The binder covers a mostly helical surface of Cmr5, a CRISPR type III-B/RAMP module-associated protein from Thermomicrobium. Tryptophan, phenylalanine and alanine side chains form a hydrophobic patch there, with polar and charged residues alongside. The binder is a helical miniprotein of 75 residues.

Target sequence: MSQSQTRAQSHQRTLEQRRAAAAWQCVEAVRKTPYADEYGQLAREAASLVQMHGLGQTLAFLKAKAKEKENEHQHLARDLSRWVSRQLLGEARDDLREWIVNQATVAEYRRATLEALAFLTWLKRFAEAELVKE

Starting binder sequence: SEEEAEQLKLLKAIVKYNAKGAFKKTIALIKKARKFMGLDLDEFIALVAIVNDSHDETEEELLQKIMEFFAAVAQ

The two are predicted to dock like this:
């Protein structure tokens, strides 16, 4: 039992580092785009969108706002989908919406939502540091 | 020795600005430390996590932890 607590604590720290690494890489990639500032502003609000509307509705909203163009909404939807699918499915998917609608159990969807929120916390912090002027 | 003094000054700055809650400045300083020590992404992120998870540590304790981290990386 005490070894399980120690390993769980170590696992959480390792997973936390993986979340941070993925978020940093997302910020580095978007920095070179013409919509980097808009992505940074969106990233500051993304966790609230997930908390308010849920992961599935947030992804649907982002894709609708993207209007099939490569912009901050499309980029964030892809970044979020790829991270969450990598954690839950073992592979990165650019669009997680089909899995959410057709395959996810309630428990899997809850895990996906919590993982999305944890990742978006790091994304917000790095976006504030690296993407937003002032 | 001059490099060691410059490194120590940089680490103290990281600790100082972290204590002030100045995350943007703190990250900029950690990026300098990454370049100075040649840290890969995983090592850079580990350092960010050490600094970010320091709320119960004094500045002296955090500085020591960072110095131990760099000593371990150098091995």
């Amino acid at each position: 039992m005490s070894q399980s607590q120690t390993r769980a604590q170590s696992h959480q720290r390792t997973l936390e580092q993986r979340r941070a690494a993925a978020a940093w890489q997302c910020v580095e990639a978007v920095r070179k785009t013409p919509y980097a500032d808009e992505y940074g502003q969106l990233a500051r609000e993304a966790a609230s969108l997930v908390q308010m509307h849920g992961l599935g509705q947030t992804l649907a909203f982002l894709k609708a706002k993207a209007k099939e163009k490569e912009n901050e909404h499309q980029h964030l939807a892809r970044d979020l989908s790829r991270w969450v699918s990598r954690q839950l499915l073992g592979e990165a998917r650019d669009d997680l919406r089909e899995w959410i609608v057709n395959q996810a159990t309630v428990a899997e969807y809850r895990r996906a939502t919590l993982e999305a929120l944890a990742f978006l916390t790091w994304l917000k912090r790095f976006a504030e540091a690296e993407l937003v002027k002032e | 020795s001059e490099e060691e003094a410059e490194q120590l000054k940089l680490l103290k700055a990281i600790v100082k600005y972290n204590a002030k809650g100045a995350f943007k400045k703190t990250i900029a300083l950690i990026k300098k430390a990454r370049k100075f020590m040649g840290l890969d992404l995983d090592e850079f992120i580990a350092l960010v996590a050490i600094v970010n998870d320091s709320h119960d540590e004094t500045e002296e304790e955090l500085l020591q932890k960072i110095m131990e981290f760099f000593a371990a990386v150098a091995q």

All structures and binding effects described here are predicted by computation, not measured in a laboratory. Each variant is compared with its parent, the best design up to that point.

## Variant 1: A46E

What happens when the binder's Ala46, in helix 3, becomes glutamate?

Prediction: Computed binding is about the same. Alanine only grazes the target's Gln17, and glutamate does no more, so the added charge seems to find no useful partner. The starting design remains the parent.

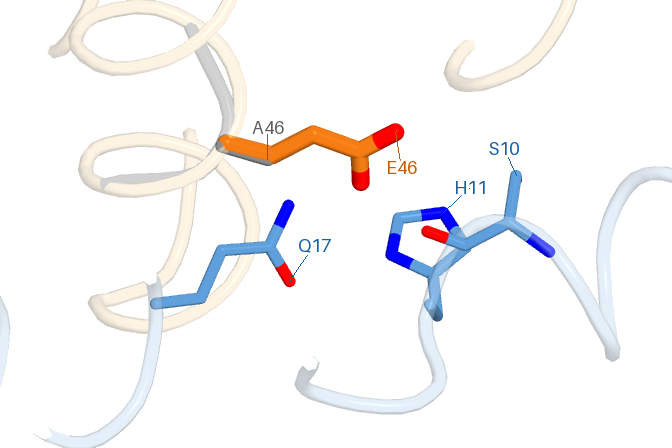
A46E near the target's Ser10, His11 and Gln17 (blue), with the old side chain (gray) overlaid on the pose of the new one (orange). Throughout, dashed lines are the polar contacts of just the one model drawn; the discussion ignores those that don't recur across predictions.

## Variant 2: F44W

How does tryptophan compare with the binder's Phe44 in helix 3?

Prediction: There is a large predicted loss. Phe44 rests against the target's Trp24, whereas the variant cannot be placed reliably on the target. The larger ring system may not fit this aromatic pairing.

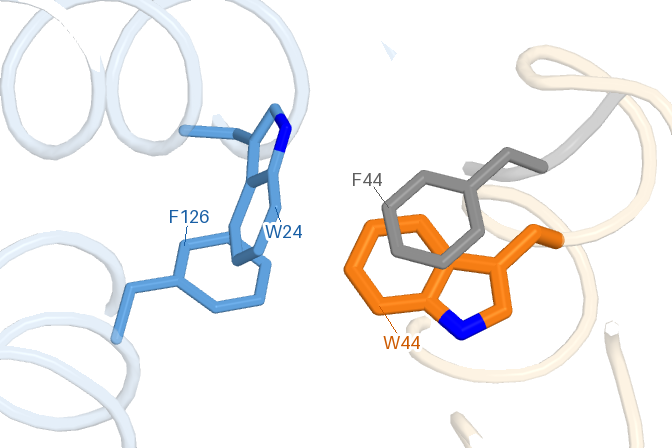
F44W beside the target's Trp24 and Phe126.

## Variant 3: I45Y

What if tyrosine replaces the binder's Ile45, also in helix 3?

Prediction: The predicted effect is negative. Isoleucine lies against the target's Gln17, Ala20 and Ala21, and with tyrosine the binding arrangement becomes uncertain. Alanines let a neighboring helix come close, which probably leaves little room for a ring.

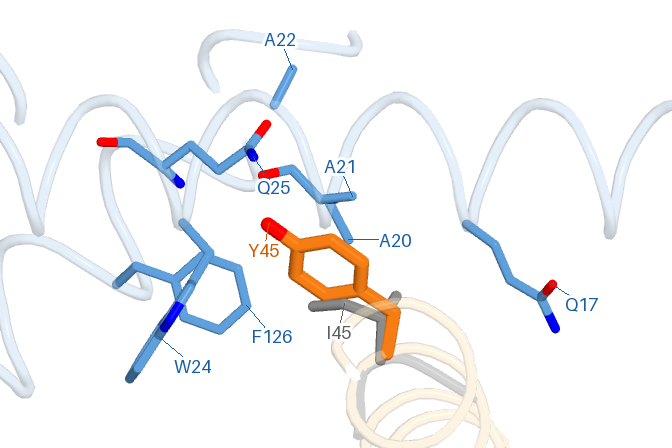
I45Y laid onto the parent's pose, among target residues including Gln17, Ala20, Ala21 and Trp24.

## Variant 4: A46Y

What does tyrosine do in place of the binder's Ala46?

Prediction: Predicted affinity is essentially unchanged. Where alanine brushed the target's Gln17, tyrosine reaches its His11, and the binder's Glu43 gains a salt bridge to the target's Arg7. These added contacts bring no evident benefit, and the mutation is not kept.

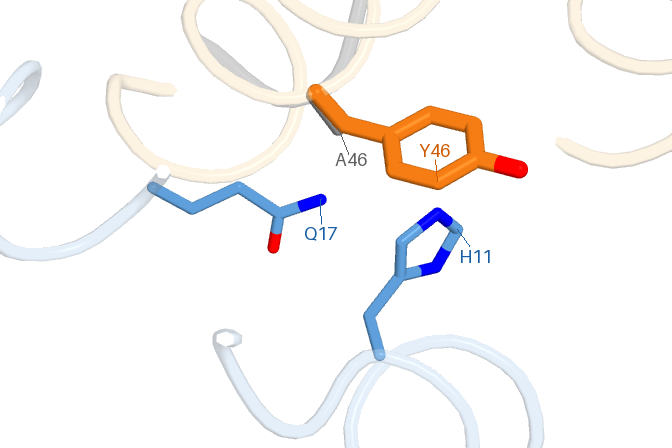
A46Y with the target's His11 and Gln17, the parent overlaid on the new pose.

## Variant 5: F44L

How does the design respond to leucine at the binder's Phe44?

Prediction: Predicted binding is much weaker. The parent pairs Phe44 with the target's Trp24, but the leucine variant has no dependable placement. Since tryptophan also fares badly, the site appears to need the size and flat shape of phenylalanine.

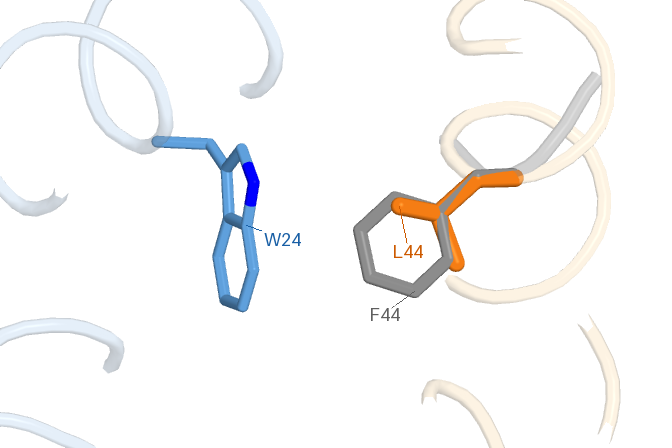
F44L laid onto the parent's pose, next to the target's Trp24.

## Variant 6: L11A

What follows from shortening the binder's Leu11, in helix 1, to alanine?

Prediction: Predicted affinity rises. Neither residue makes lasting contact with the target, so direct contacts do not explain the result. The binder does shift on the target, perhaps because its own helices settle differently. L11A is carried forward in the new parent.

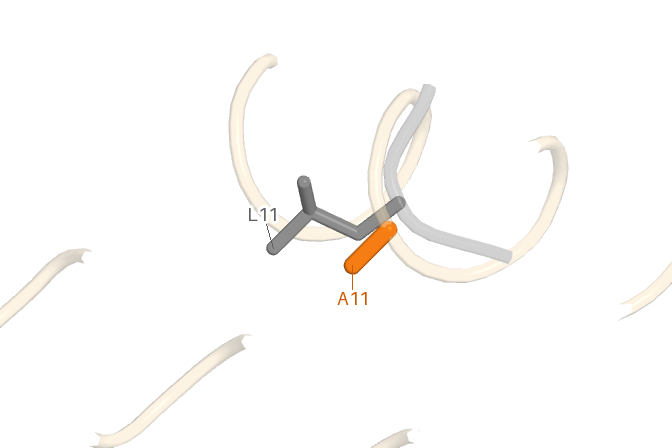
L11A, with no target residue near enough to be shown.

## Variant 7: K31Y

What is the effect of tyrosine at the binder's Lys31 in helix 2?

Prediction: The mutation is computed to be strongly unfavorable. Lysine lies against the target's Trp24 and forms a salt bridge with its Glu130, despite the like charge of the target's Arg31 nearby. The variant's position is unresolved, but tyrosine cannot supply that salt bridge, a plausible reason for the loss.

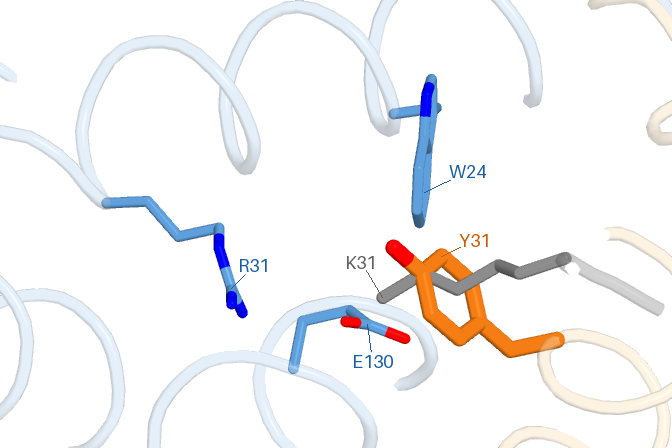
K31Y with the target's Trp24, Arg31 and Glu130.

## Variant 8: A49L

What happens if the binder's Ala49, in helix 3, grows to leucine?

Prediction: The result is a predicted gain. Alanine scarcely reaches the target's Gln17, while leucine meets its Glu16, Gln17 and Trp122, probably filling open space with nonpolar surface. A salt bridge also forms between binder Lys24 and target Glu134, and one between binder Asp42 and target Arg13 is lost. A49L joins L11A in the parent.

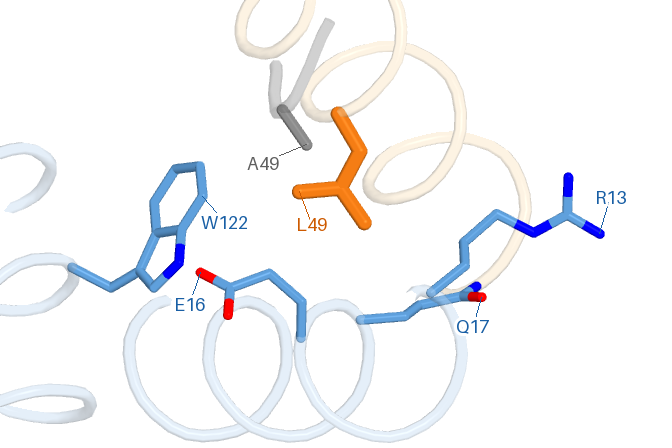
A49L among the target's Arg13, Glu16, Gln17 and Trp122.

## Variant 9: L41H

How does histidine fare at the binder's Leu41 in helix 3?

Prediction: Predicted affinity falls sharply. Both side chains touch the target's Ala21, Trp24 and Gln25. The binder's Ile45 trades the target's Phe126 for Trp24, and binder Asp42 regains its salt bridge to target Arg13. With the same neighbors at position 41, the likely cost is chemical: a polar ring covers this partly hydrophobic spot less well than leucine.

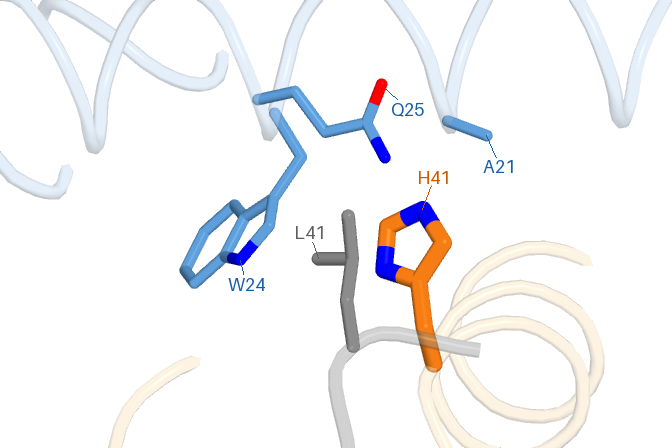
L41H against the target's Ala21, Trp24 and Gln25.

## Variant 10: V48F

What if the binder's Val48, in helix 3, becomes phenylalanine?

Prediction: The predicted effect is strongly negative. Like valine, phenylalanine contacts the target's Trp122 and Phe126. However, binder Phe23 loses its contact with target Phe126, and binder Asn52 no longer rests on target Trp122. The ring may crowd its neighbors away from the surface.

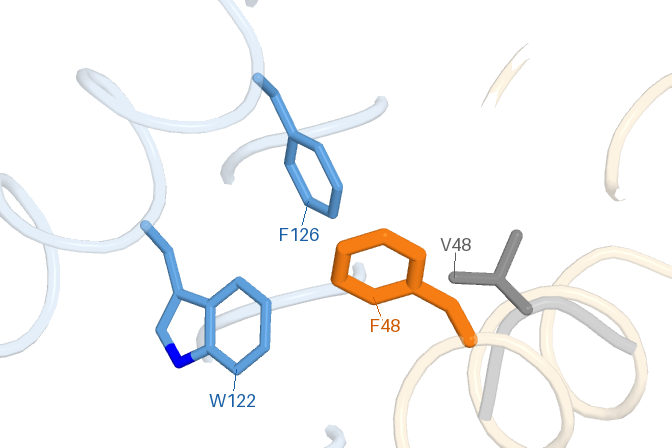
V48F beside the target's Trp122 and Phe126.

## Variant 11: V48M

And what does flexible methionine do at the binder's Val48?

Prediction: This too is a large predicted loss. Methionine keeps the target's Phe126 but exchanges its Trp122 for Trp24. The binder's Phe23 and Ile45 both lose target Phe126, and its Leu41 loses target Ala21. Both substitutions suggest that a compact residue here lets the surrounding side chains seat properly.

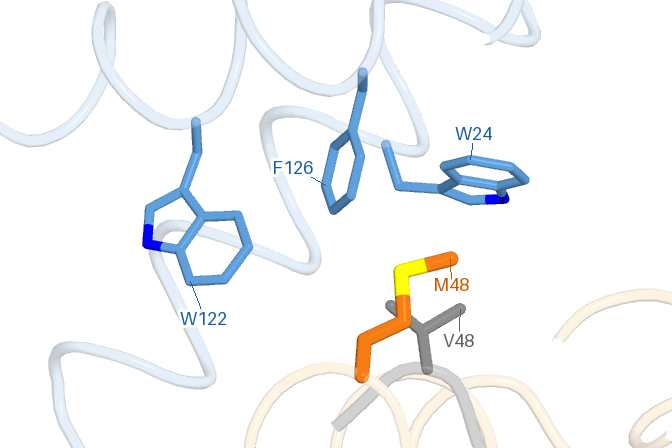
V48M with the target's Trp24, Trp122 and Phe126.

## Variant 12: D40S

What comes of replacing Asp40, in a binder loop, with serine?

Prediction: The predicted effect is neutral. Neither residue touches the target consistently. The salt bridge between binder Lys24 and target Glu134 disappears, which suggests that it contributes little. The parent keeps Asp40.

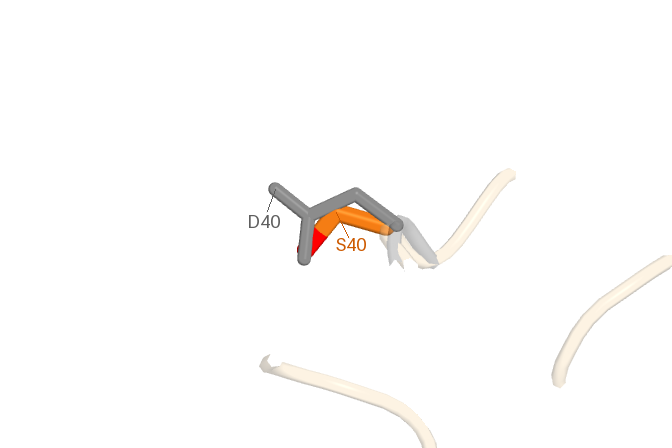
D40S, with no target residue within drawing distance.

## Variant 13: I27L

How does leucine compare with its isomer at the binder's Ile27 in helix 2?

Prediction: Predicted binding is stronger. Isoleucine contacts the target's Trp24 and Ala129, whereas leucine sits against its Phe126 and Glu130. The salt bridge from binder Asp42 to target Arg13 also returns. The volume is unchanged, so moving the branch point probably improves the fit. The parent now carries L11A+I27L+A49L.

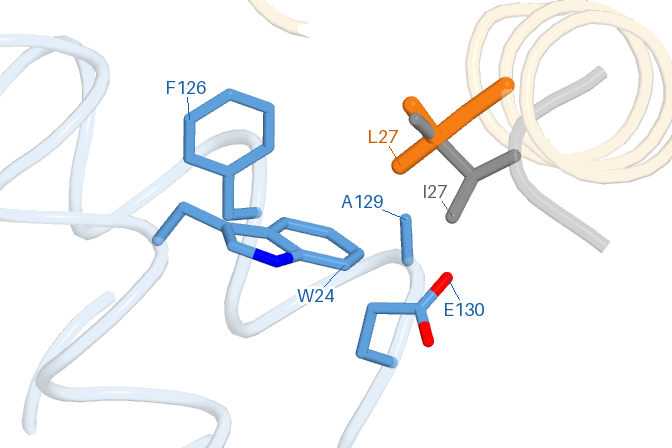
I27L among the target's Trp24, Phe126, Ala129 and Glu130.

## Variant 14: I45F

What happens with phenylalanine at the binder's Ile45?

Prediction: Predicted affinity falls steeply. In this parent, isoleucine nestles among the target's Gln17, Ala20, Ala21 and Trp24, and the variant yields no trustworthy arrangement. Tyrosine was also unfavorable in the starting design, which points to ring bulk more than to the hydroxyl group.

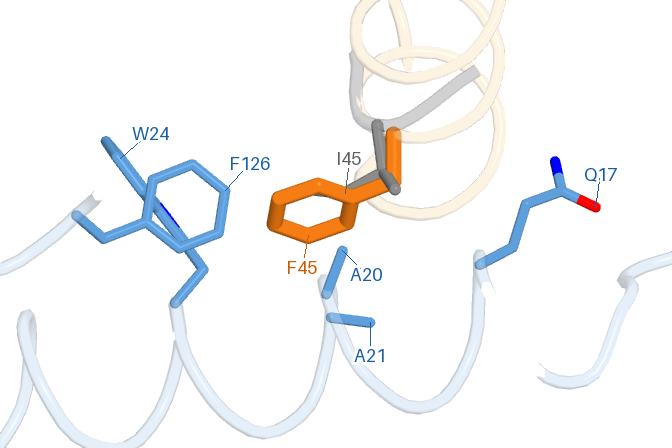
I45F with the target's Gln17, Ala20, Ala21, Trp24 and Phe126.

## Variant 15: F23D

What is the effect of aspartate at the binder's Phe23 in helix 2?

Prediction: It is computed to be highly unfavorable. Phenylalanine covers the target's Arg125, Phe126 and Ala129, while aspartate holds no stable contact, even with that arginine. Binder Leu27 also loses target Glu130. A short, charged side chain apparently cannot replace the broad nonpolar face of the ring.

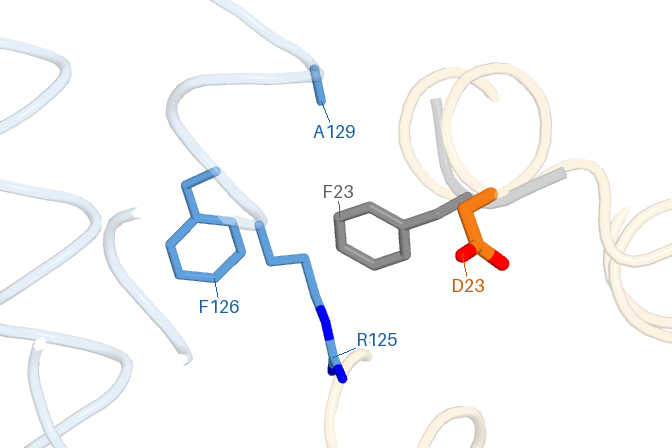
F23D near the target's Arg125, Phe126 and Ala129.

## Variant 16: L27M

What if methionine takes the place of the binder's Leu27?

Prediction: Predicted binding is weaker. On the target, methionine keeps Phe126, gives up Glu130 and picks up Trp24 and Ala129. Binder Lys24 gains a hydrogen bond to the backbone of target Val132, but binder Phe23 loses target Phe126. The longer, unbranched chain may fit less snugly and disturb its neighbor.

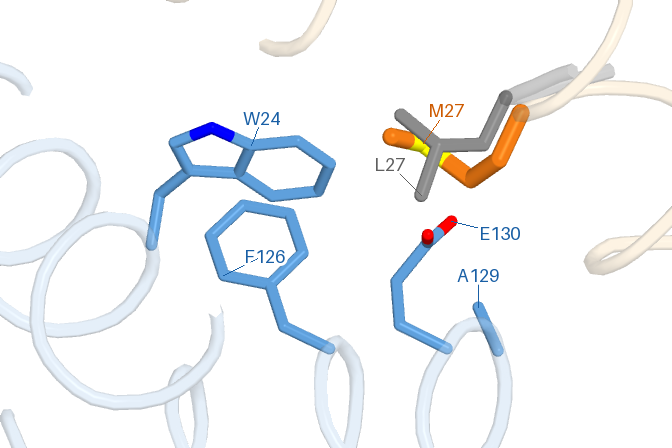
L27M beside the target's Trp24, Phe126, Ala129 and Glu130.

## Variant 17: F23L

How does leucine perform at the binder's Phe23?

Prediction: The predicted loss is large. Leucine maintains none of the ring's contacts with the target's Arg125, Phe126 and Ala129. Taken with the aspartate result, this suggests that the position needs the reach and flat surface of phenylalanine as well as its hydrophobicity.

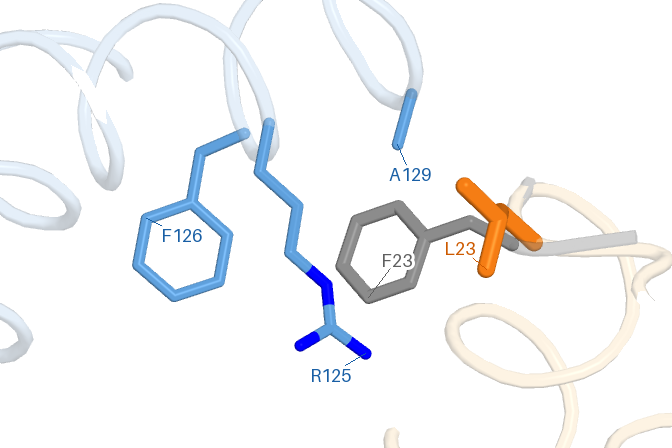
F23L with the target's Arg125, Phe126 and Ala129.

## Variant 18: D56G

What happens when Asp56, in a binder loop, becomes glycine?

Prediction: Predicted affinity stays about level. Neither residue has a persistent contact with the target, so the lost charge and added flexibility seem to matter little. The mutation is not carried forward.

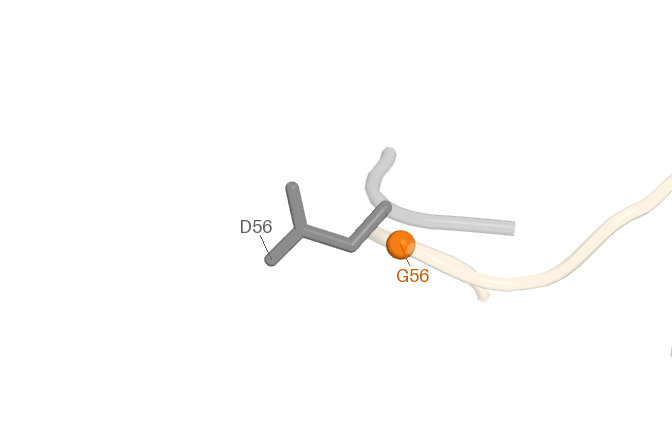
D56G, with no target residue close enough to appear.

## Variant 19: L27F

What does phenylalanine do at the binder's Leu27?

Prediction: The mutation is computed to be very unfavorable. The ring retains leucine's contacts with the target's Phe126 and Glu130 and adds its Trp24 and Ala129. The contacts alone do not explain the loss, though the ring may overfill a space that suits leucine.

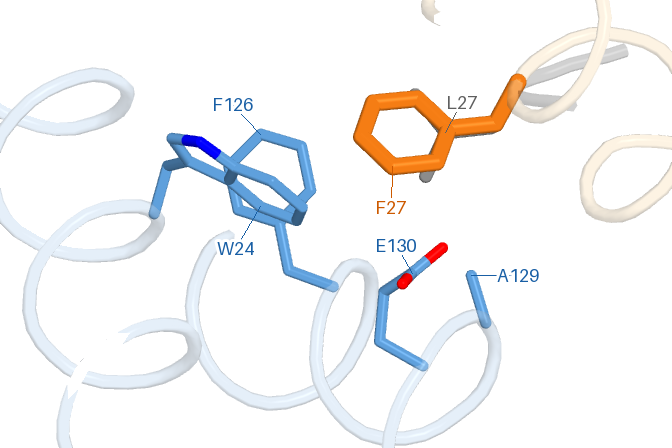
L27F among the target's Trp24, Phe126, Ala129 and Glu130.

## Which design ranks highest?

The best design is L11A+I27L+A49L, with predicted binding far stronger than that of the starting design and a confidently modelled interface.

Its sequence: SEEEAEQLKLAKAIVKYNAKGAFKKTLALIKKARKFMGLDLDEFIALVLIVNDSHDETEEELLQKIMEFFAAVAQ

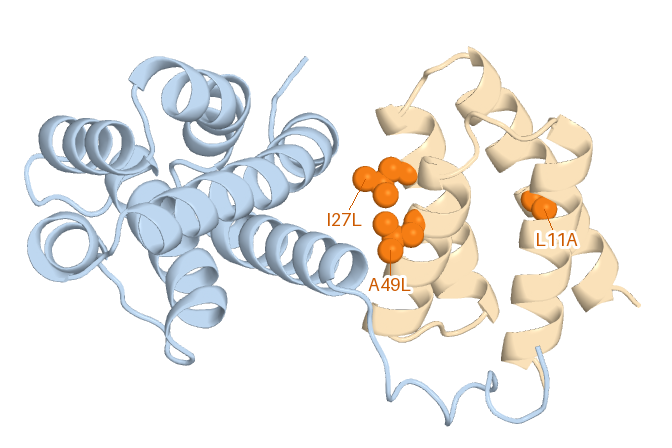
The whole final complex, with the target in pale blue, the binder in pale orange and the side chains of L11A+I27L+A49L as orange spheres.

## What does this target want from a binder?

The predictions favor closely fitted hydrophobic side chains on binder helices 2 and 3, covering the target's Trp24, Trp122 and Phe126. Phenylalanine is preferred at binder position 23, over the target's Arg125, Phe126 and Ala129, and at position 44, against its Trp24. The rest of the binder's hydrophobic face does best with branched aliphatic residues: Leu27, Leu41, Ile45, a compact Val48, and Leu49 reaching the target's Trp122.

Around this core, the favored design pairs binder Lys31 with target Glu130 and binder Asp42 with target Arg13, while binder Asn52 hydrogen-bonds to target Arg125. Of these, only Lys31 is tested by mutation. Away from the interface, alanine is favored over leucine at binder position 11, and the mutations tried at positions 40, 46 and 56 make little difference.

The predictions argue against aromatic rings at binder positions 27, 31, 45 and 48, methionine at 27 or 48, histidine at 41, shrinking Phe23 and resizing Phe44. On this surface, they reward a side chain's fit more than how many target residues it touches.